The target is ZapA, a bacterial cell division protein that associates with the division protein FtsZ. The binder is an antibody Fv, made of one heavy-chain and one light-chain variable domain. Every structure and every outcome described here was computed by a model; none was measured in an assay.

Target sequence (ZapA): MSHRVKVEIYDQPYTISGELDPEYVTQLARLVDEKMRGIARDSGTVDSVRVAVLAALAIADELESLRQEHARRDASVRERAERCLTLVERALRQSA

Starting antibody sequence: VH: EVKLEESGAELVRPGASVTLSCAASGYTFSFYGIHWVKQPPVGGLEWIGTLLPIEGDTAYNQNFKGRATLTADKSSSTAYMELRSLTSEDSAVYYCTRRGAFYYSNGYYYAMYYWGQGTSVTVSS VL: DIQMTQSPSSLSASLGGKVTITCQSSQDISNDLGWYQHKPGKGPRLLIHYASKRPPDIPSRFSGSGSGRDYSFSISNLEPEDTATYYCLQDYGRPFTFGAGTKLELK

In silico complex, binder last:
Amino acid sequence: MSHRVKVEIYDQPYTISGELDPEYVTQLARLVDEKMRGIARDSGTVDSVRVAVLAALAIADELESLRQEHARRDASVRERAERCLTLVERALRQSA
Amino acid sequence: EVKLEESGAELVRPGASVTLSCAASGYTFSFYGIHWVKQPPVGGLEWIGTLLPIEGDTAYNQNFKGRATLTADKSSSTAYMELRSLTSEDSAVYYCTRRGAFYYSNGYYYAMYYWGQGTSVTVSS
Amino acid sequence: DIQMTQSPSSLSASLGGKVTITCQSSQDISNDLGWYQHKPGKGPRLLIHYASKRPPDIPSRFSGSGSGRDYSFSISNLEPEDTATYYCLQDYGRPFTFGAGTKLELK
């Protein structure tokens, strides 16, 4: 089902059409708005294109950090599983 | 883990300049603004200004314009604040701070969250 | 500049009690307000942000409320370590401004 969702990002209105849940689209718009506001509060520039690019870089950095954290967790789970298997194999190896 | 480590205490004479440092670690330094806050011995906290390292953009409280200069060295992930023409009114503890991001089911929020331990500056007559 | 009027300037209260501190901004700041605890020798500690949101590491006895121009902060079940100075901070617009502070002492 296609929806039309009106959001405001950095004081500008946008209408977003598509099949995404309107509440989800609103949450994404809020994230982008808060990133842009944070960048603007922390810099002297008022150029909204510049602020948007810097916000996109910050979002990309956070995404890459999450990807790296997920990779570490997957490795840790595999190591624990392998240790458990080793202990079970030792317990099963009782007489021979 | 995000950490901000400030330089040690300073004792300076009136009319001199001082440069304080804030060494950042645990995050990508270039993408996050560093703010500076003054805590005088009497009175409340006062925001001095901010620097966004990636482009070197700054914004200052007008009360400090012309006397405070914010810079950064991206290679060492260190922010600096120079205070010039010091008077006894500049005796204070100075903090650096960075915003933290908070994710909740109903949204995403930013606030000053990571703080250095403070640098004491004493201007003696 | 956005002025933050914080009341009261000082409080004295008993252990286990409750205190409330208020901040009024000179304009609507859209809940861009934080509450900070400040102790000598340490950097400020964020207790409440966006007027009412509590970071995960902050005990539930700290709370905030309000909107528009009128904001409140409360501490319940007061403990000895709550002796500190408390500040509101608006970060809606530059220059970011603090309230004058509330010095809390416990008997």

Residues are numbered sequentially along each chain shown. The starting design sat on a helical, highly charged surface of the target. Heavy-chain Arg99 was modelled in a salt bridge with target Asp42, with target Arg41 close by, and heavy-chain His35 and Thr50 also met Asp42. Heavy-chain Phe31 packed against target Leu57 and Asp61, while heavy-chain Ile54 packed on target Leu54 and heavy-chain Glu55 paired with target Arg50. Heavy-chain Tyr108 and Tyr110 lay over target Lys35. The light chain gathered around target Arg41: Asp32 formed a salt bridge with it, Asp91 a hydrogen bond through its own backbone, and Phe96 a packing contact. Light-chain Arg94 reached the backbone of target Ala40, Arg41 and Ser43.

Each design below was compared with the parent sequence, meaning the best-ranked sequence up to that point. A change was kept only if it ranked better.

The first design carried the heavy-chain change L52W, in the second heavy-chain loop, and was predicted to bind worse than the parent sequence. Leu52 had made only light contact with target Ile39, Asp42, Ser43 and Leu54. With Trp52 the model found no placement it could trust, so no new contacts can be read. The larger ring system probably fitted poorly in this space.

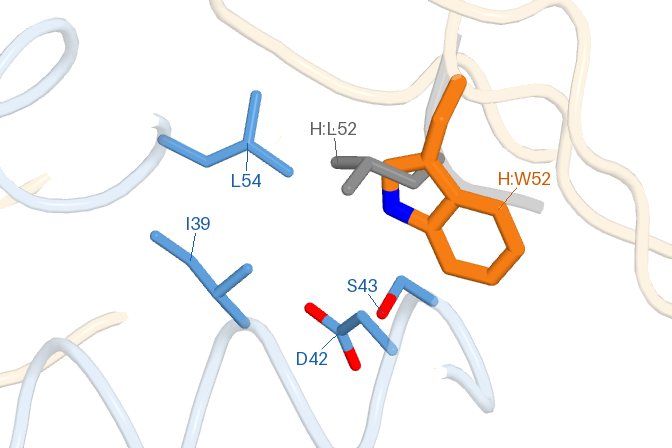
Heavy-chain L52W, with the old side chain in gray, the new one in orange and target Ile39, Asp42, Ser43 and Leu54 in blue. Only one of the repeated predictions is pictured each time, with dashes for its possible hydrogen bonds; only those that persist from model to model count as bonds in the text.

Next came the light-chain change Y92E, in the third light-chain loop, whose predicted effect was close to neutral. Tyr92 had only grazed target Arg41, whereas Glu92 was modelled in a salt bridge with it. Opposite charges suit each other, but light-chain Asp32 already paired with Arg41, so a second acid perhaps added little. The parent sequence stayed as it was.

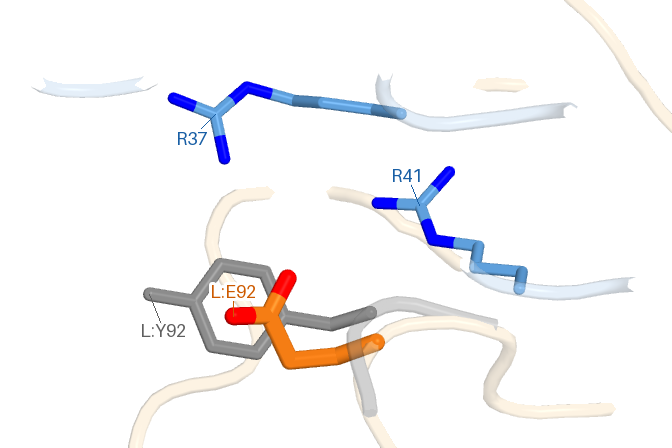
Light-chain Y92E beside target Arg37 and Arg41.

The heavy-chain change F31L, in the first heavy-chain loop, gave a design predicted to bind better, and it became the new parent sequence. Leu31 kept the packing of Phe31 against target Leu57 and Asp61, and the neighboring heavy-chain Tyr32 gained a hydrogen bond to Asp61. A smaller nonpolar side chain seems to have suited this spot at least as well as an aromatic ring.

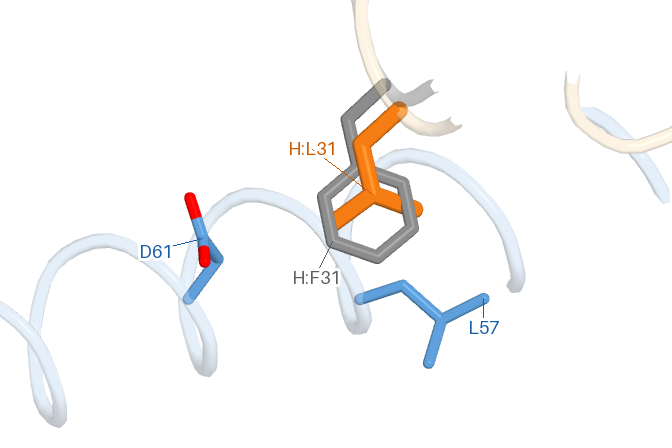
Heavy-chain F31L against target Leu57 and Asp61.

With Leu31 in place, the heavy-chain change G33E was tried in the same loop, and the design ranked far worse. Gly33 had no side chain and lay lightly against target Asp42. Glu33 brought both bulk and a negative charge toward that acidic residue, a likely source of repulsion. The model no longer gave a dependable pose, and the parent sequence was retained.

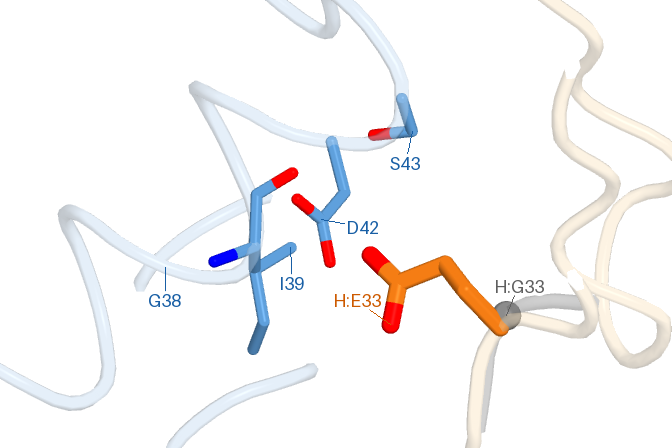
Heavy-chain G33E near target Gly38, Ile39, Asp42 and Ser43.

The heavy-chain change Y32E left the design ranking about level with the parent sequence, which was not replaced. Tyr32 had held a hydrogen bond to target Asp61; Glu32 instead sat near target Glu62, a like charge. Heavy-chain Tyr108 also lost a hydrogen bond to Glu62, while heavy-chain Thr28 gained packing on Asp61. These gains and losses may roughly have offset one another.

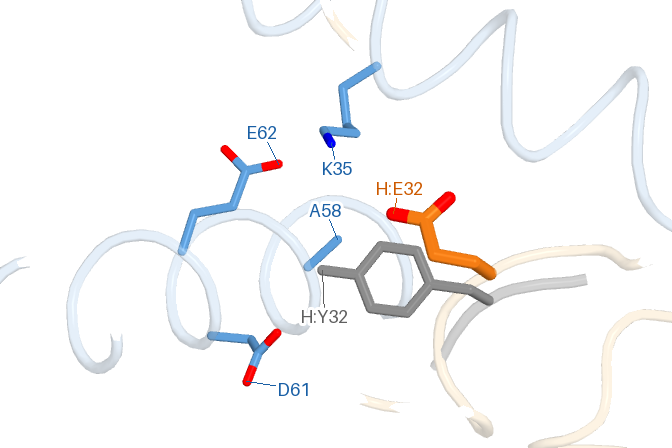
Heavy-chain Y32E near target Lys35, Ala58, Asp61 and Glu62.

In the light chain, the change D91G was predicted to make little difference, so it was not adopted. Residue 91 touched target Arg41 through its own backbone, and Gly91 kept that hydrogen bond, which probably explains why losing the acidic side chain cost so little. Elsewhere, heavy-chain Arg99 no longer packed on Arg41, nor heavy-chain Tyr108 on target Lys35, yet the ranking hardly moved.

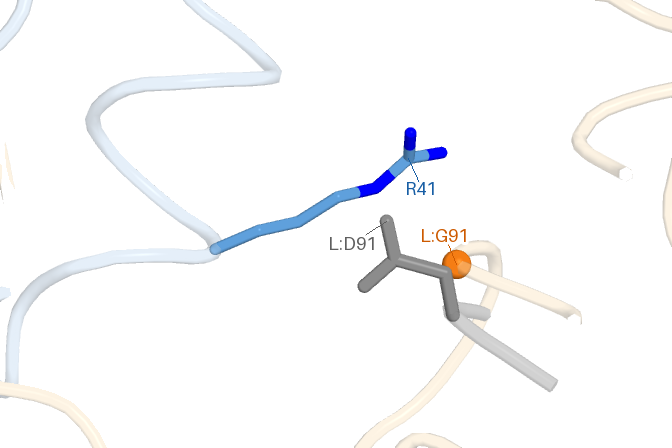
Light-chain D91G beside target Arg41.

Heavy-chain position 32 was then given the shorter acid, Y32D, and this design was less likely to bind, by the model. The hydrogen bond from Tyr32 to target Asp61 was gone, and the pose was too uncertain to show what replaced it. An acid facing Asp61 and Glu62 is poorly matched in charge, but that alone does not explain why Asp32 ranked below Glu32. The parent sequence kept Tyr32.

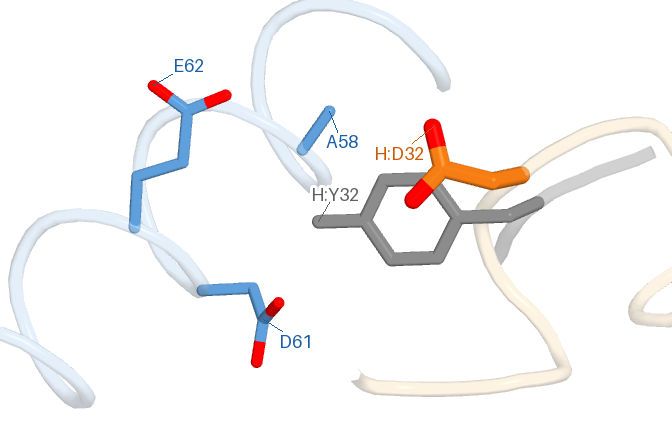
Heavy-chain Y32D near target Ala58, Asp61 and Glu62.

A return to an aromatic residue at heavy-chain position 31, L31Y, made a poorer predicted binder than the parent sequence. Leu31 had packed on target Leu57 and Asp61; for Tyr31 the model offered no reliable arrangement. Tyrosine is larger than leucine and carries a polar hydroxyl, either of which may sit badly against Leu57. Leu31 stayed.

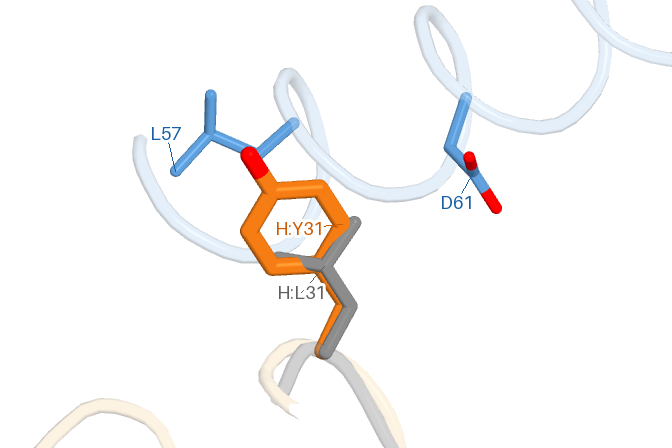
Heavy-chain L31Y against target Leu57 and Asp61.

For the light-chain change R94G, the predicted effect was negligible, and the parent sequence was left alone. The side chain of Arg94 had formed hydrogen bonds to the backbone of target Ala40, Arg41 and Ser43, and Gly94 made no lasting contact at all. Those bonds therefore seem to have contributed little overall, perhaps because Arg94 also brought a positive charge close to Arg41.

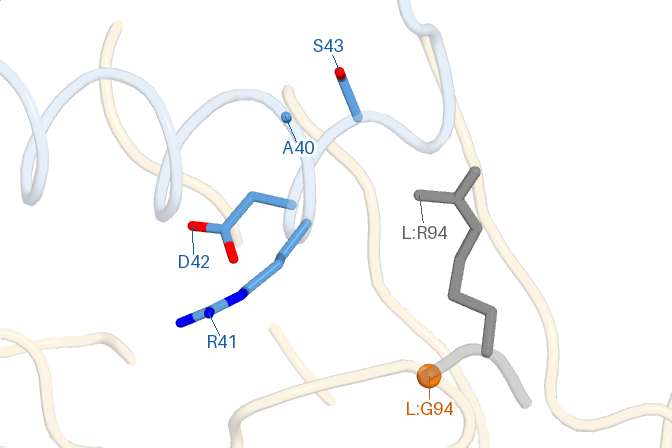
Light-chain R94G near target Ala40, Arg41, Asp42 and Ser43.

The heavy-chain change T50D, in the second heavy-chain loop, had a strongly negative predicted effect. Thr50 had packed directly on target Asp42. Asp50 would have set one negative charge against another, and the model lost confidence in the whole arrangement. Repulsion is the likeliest reason, and the parent sequence kept its threonine.

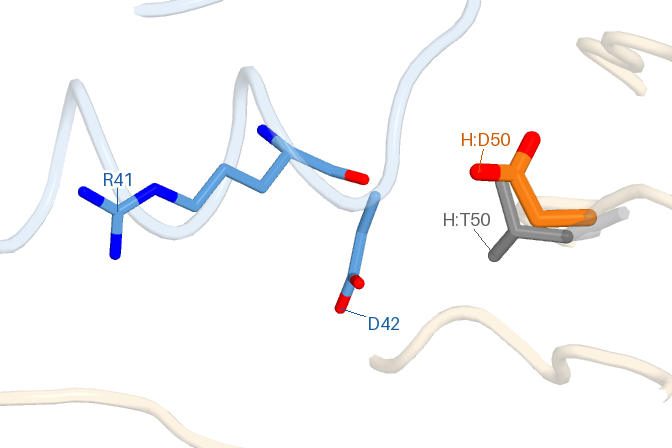
Heavy-chain T50D facing target Arg41 and Asp42.

Light-chain position 94 was revisited with R94L, and this design ranked better, becoming the new parent sequence. Leu94 gave up the hydrogen bonds of Arg94 but packed on target Arg41, and light-chain Tyr92 gained a backbone hydrogen bond to the same residue. Heavy-chain Arg99 lost its packing there. Since Gly94 had brought no gain, the leucine side chain itself probably helped, by offering an uncharged, nonpolar surface to the long chain of Arg41.

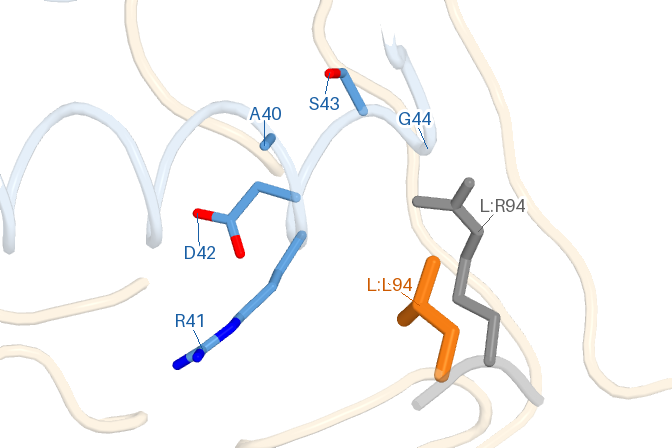
Light-chain R94L near target Ala40, Arg41, Asp42, Ser43 and Gly44.

Now with Leu94 in the background, the light-chain change F96H produced a design predicted to bind about as well as the parent sequence, which was kept. Phe96 had packed on target Arg41, and His96 did the same. Both side chains are flat aromatic rings, which may be what this contact needs.

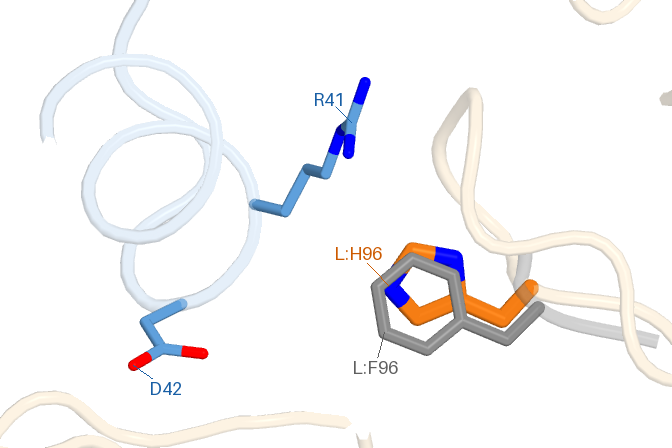
Light-chain F96H near target Arg41 and Asp42.

The heavy-chain change E55Y was predicted to weaken binding, so Glu55 remained. Glu55 had formed a salt bridge with target Arg50. Tyr55 replaced it with packing on Arg50 and Leu54 and a hydrogen bond to the backbone of Arg50, and heavy-chain Leu31 and Leu52 both gained packing on Leu54. Even with more contacts listed, the design ranked lower, which suggests that the lost charge pairing mattered more.

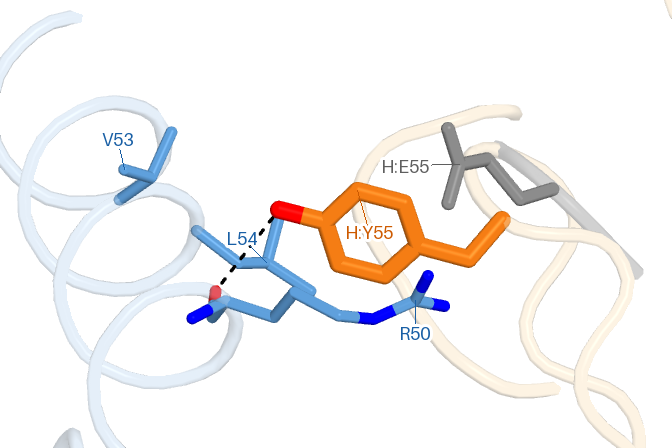
Heavy-chain E55Y near target Arg50, Val53 and Leu54.

At light-chain position 92, the change Y92I scarcely altered the ranking, and the parent sequence stood. Tyr92 had met target Arg41 through a backbone hydrogen bond, and Ile92 kept it. A contact made by the backbone depends little on the side chain, which fits the flat result.

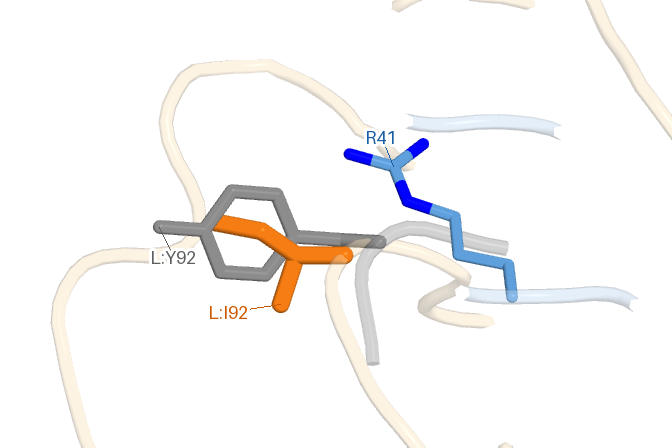
Light-chain Y92I beside target Arg41.

The heavy-chain change Y104N, in the long third heavy-chain loop, was also about neutral by prediction. Neither Tyr104 nor Asn104 held a steady contact with the target, so little effect would be expected. A new hydrogen bond from heavy-chain Tyr108 to target Lys35 did not lift the ranking, and Tyr104 was retained.

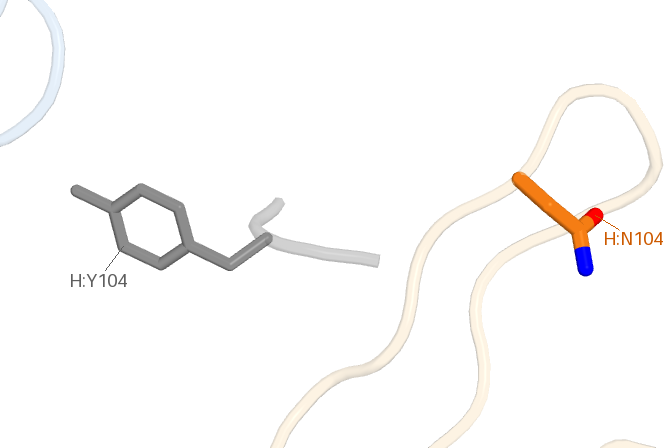
Heavy-chain Y104N, with the old binder laid onto the new pose and no target residue close enough to be drawn.

A second change at heavy-chain position 52, L52K, was predicted to bind far worse. In the parent sequence Leu52 packed on target Ser43. No trustworthy pose emerged for Lys52, even though target Asp42 nearby might have been expected to welcome a positive charge. Placing a long, charged side chain in this close-packed spot probably cost more than any such attraction returned. Leu52 was kept.

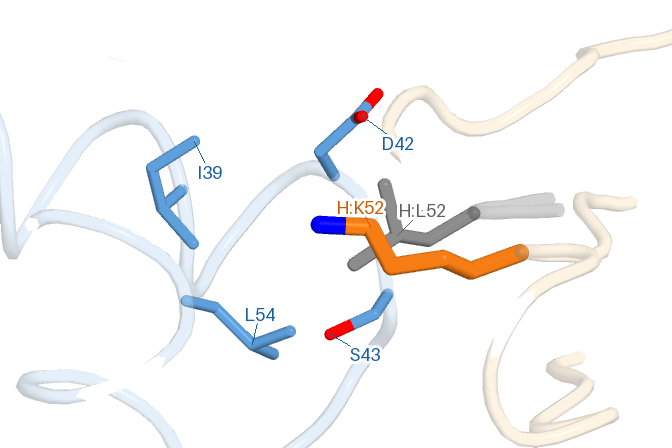
Heavy-chain L52K near target Ile39, Asp42, Ser43 and Leu54.

Another change at heavy-chain position 104, Y104H, again ranked level with the parent sequence, which did not change. His104, like Tyr104, had no steady contact with the target. Heavy-chain Arg99 regained packing on target Arg41, without a visible benefit in the ranking.

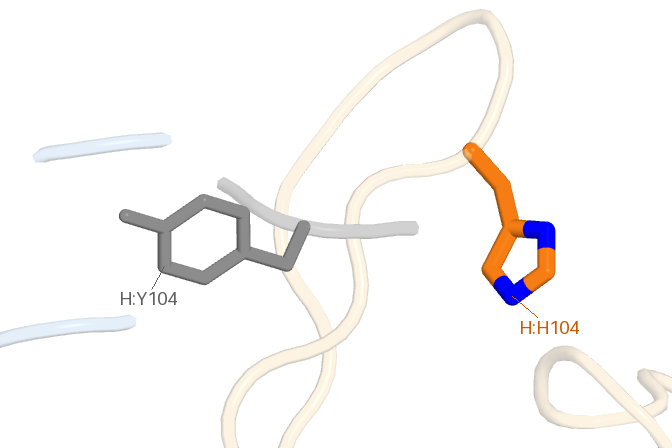
Heavy-chain Y104H, with the old binder laid onto the new pose and no target residue close enough to be drawn.

The heavy-chain change Y110E, near the end of the third loop, gave a better predicted binder and was carried forward. Tyr110 had packed on target Glu34 and Lys35, whereas Glu110 lay near Glu34, a like charge that would normally count against it. Elsewhere, heavy-chain Tyr108 gained a hydrogen bond to Lys35, Thr28 packed on target Asp61 and Leu52 on target Asp42, while Tyr32 lost its bond to Asp61. The contacts do not clearly explain the gain.

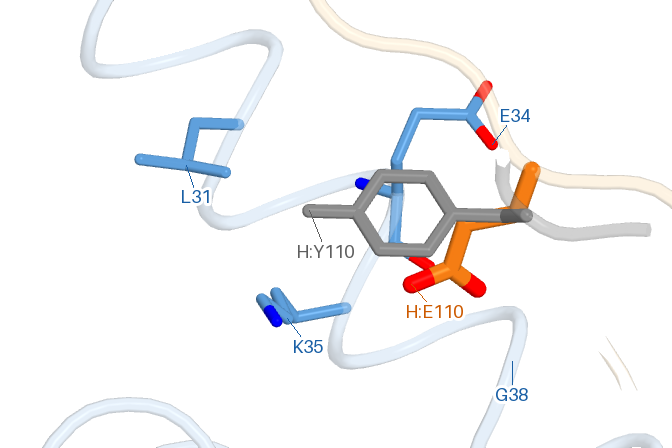
Heavy-chain Y110E near target Leu31, Glu34, Lys35 and Gly38.

That design was the best overall. It combined heavy-chain F31L and Y110E with light-chain R94L, and it ranked far better than the starting design, with moderate confidence in its modelled interface.

Final antibody sequence: VH: EVKLEESGAELVRPGASVTLSCAASGYTFSLYGIHWVKQPPVGGLEWIGTLLPIEGDTAYNQNFKGRATLTADKSSSTAYMELRSLTSEDSAVYYCTRRGAFYYSNGYYEAMYYWGQGTSVTVSS VL: DIQMTQSPSSLSASLGGKVTITCQSSQDISNDLGWYQHKPGKGPRLLIHYASKRPPDIPSRFSGSGSGRDYSFSISNLEPEDTATYYCLQDYGLPFTFGAGTKLELK

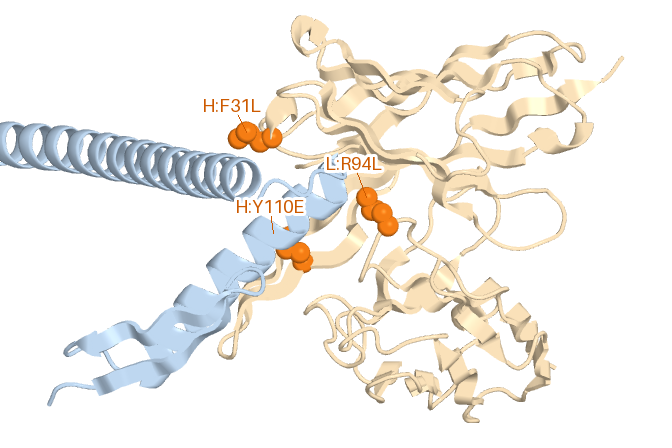
The whole final complex, with the target in pale blue, the binder in pale orange and the side chains that differ from the start as orange spheres.

For this target, the predictions favor a binder that matches its charges and keeps its packing compact. Around target Asp42, heavy-chain Arg99 supplies the opposite charge, while positions 33 and 50 want small, uncharged residues; an acid at either was heavily penalized. Heavy-chain position 52 favors leucine, since both a bulky ring and a long charged chain ranked lower. Position 31 favors leucine over phenylalanine or tyrosine against target Leu57. Near target Arg50, an acid at heavy-chain position 55 was preferred to tyrosine, although in the final model it is Asp57 that pairs with that arginine.

Around target Arg41, the predictions favor a nonpolar leucine at light-chain position 94 and a flat ring at position 96, with Asp32 supplying the opposite charge. Light-chain positions 91 and 92 tolerated replacement, as did heavy-chain position 104, which does not touch the target. Acids near target Asp61 and Glu62 are best avoided: at heavy-chain position 32 one was neutral and the other worse. The gain from glutamate at heavy-chain position 110 is a useful caution, because it came despite a like charge nearby and should not be read as a general rule.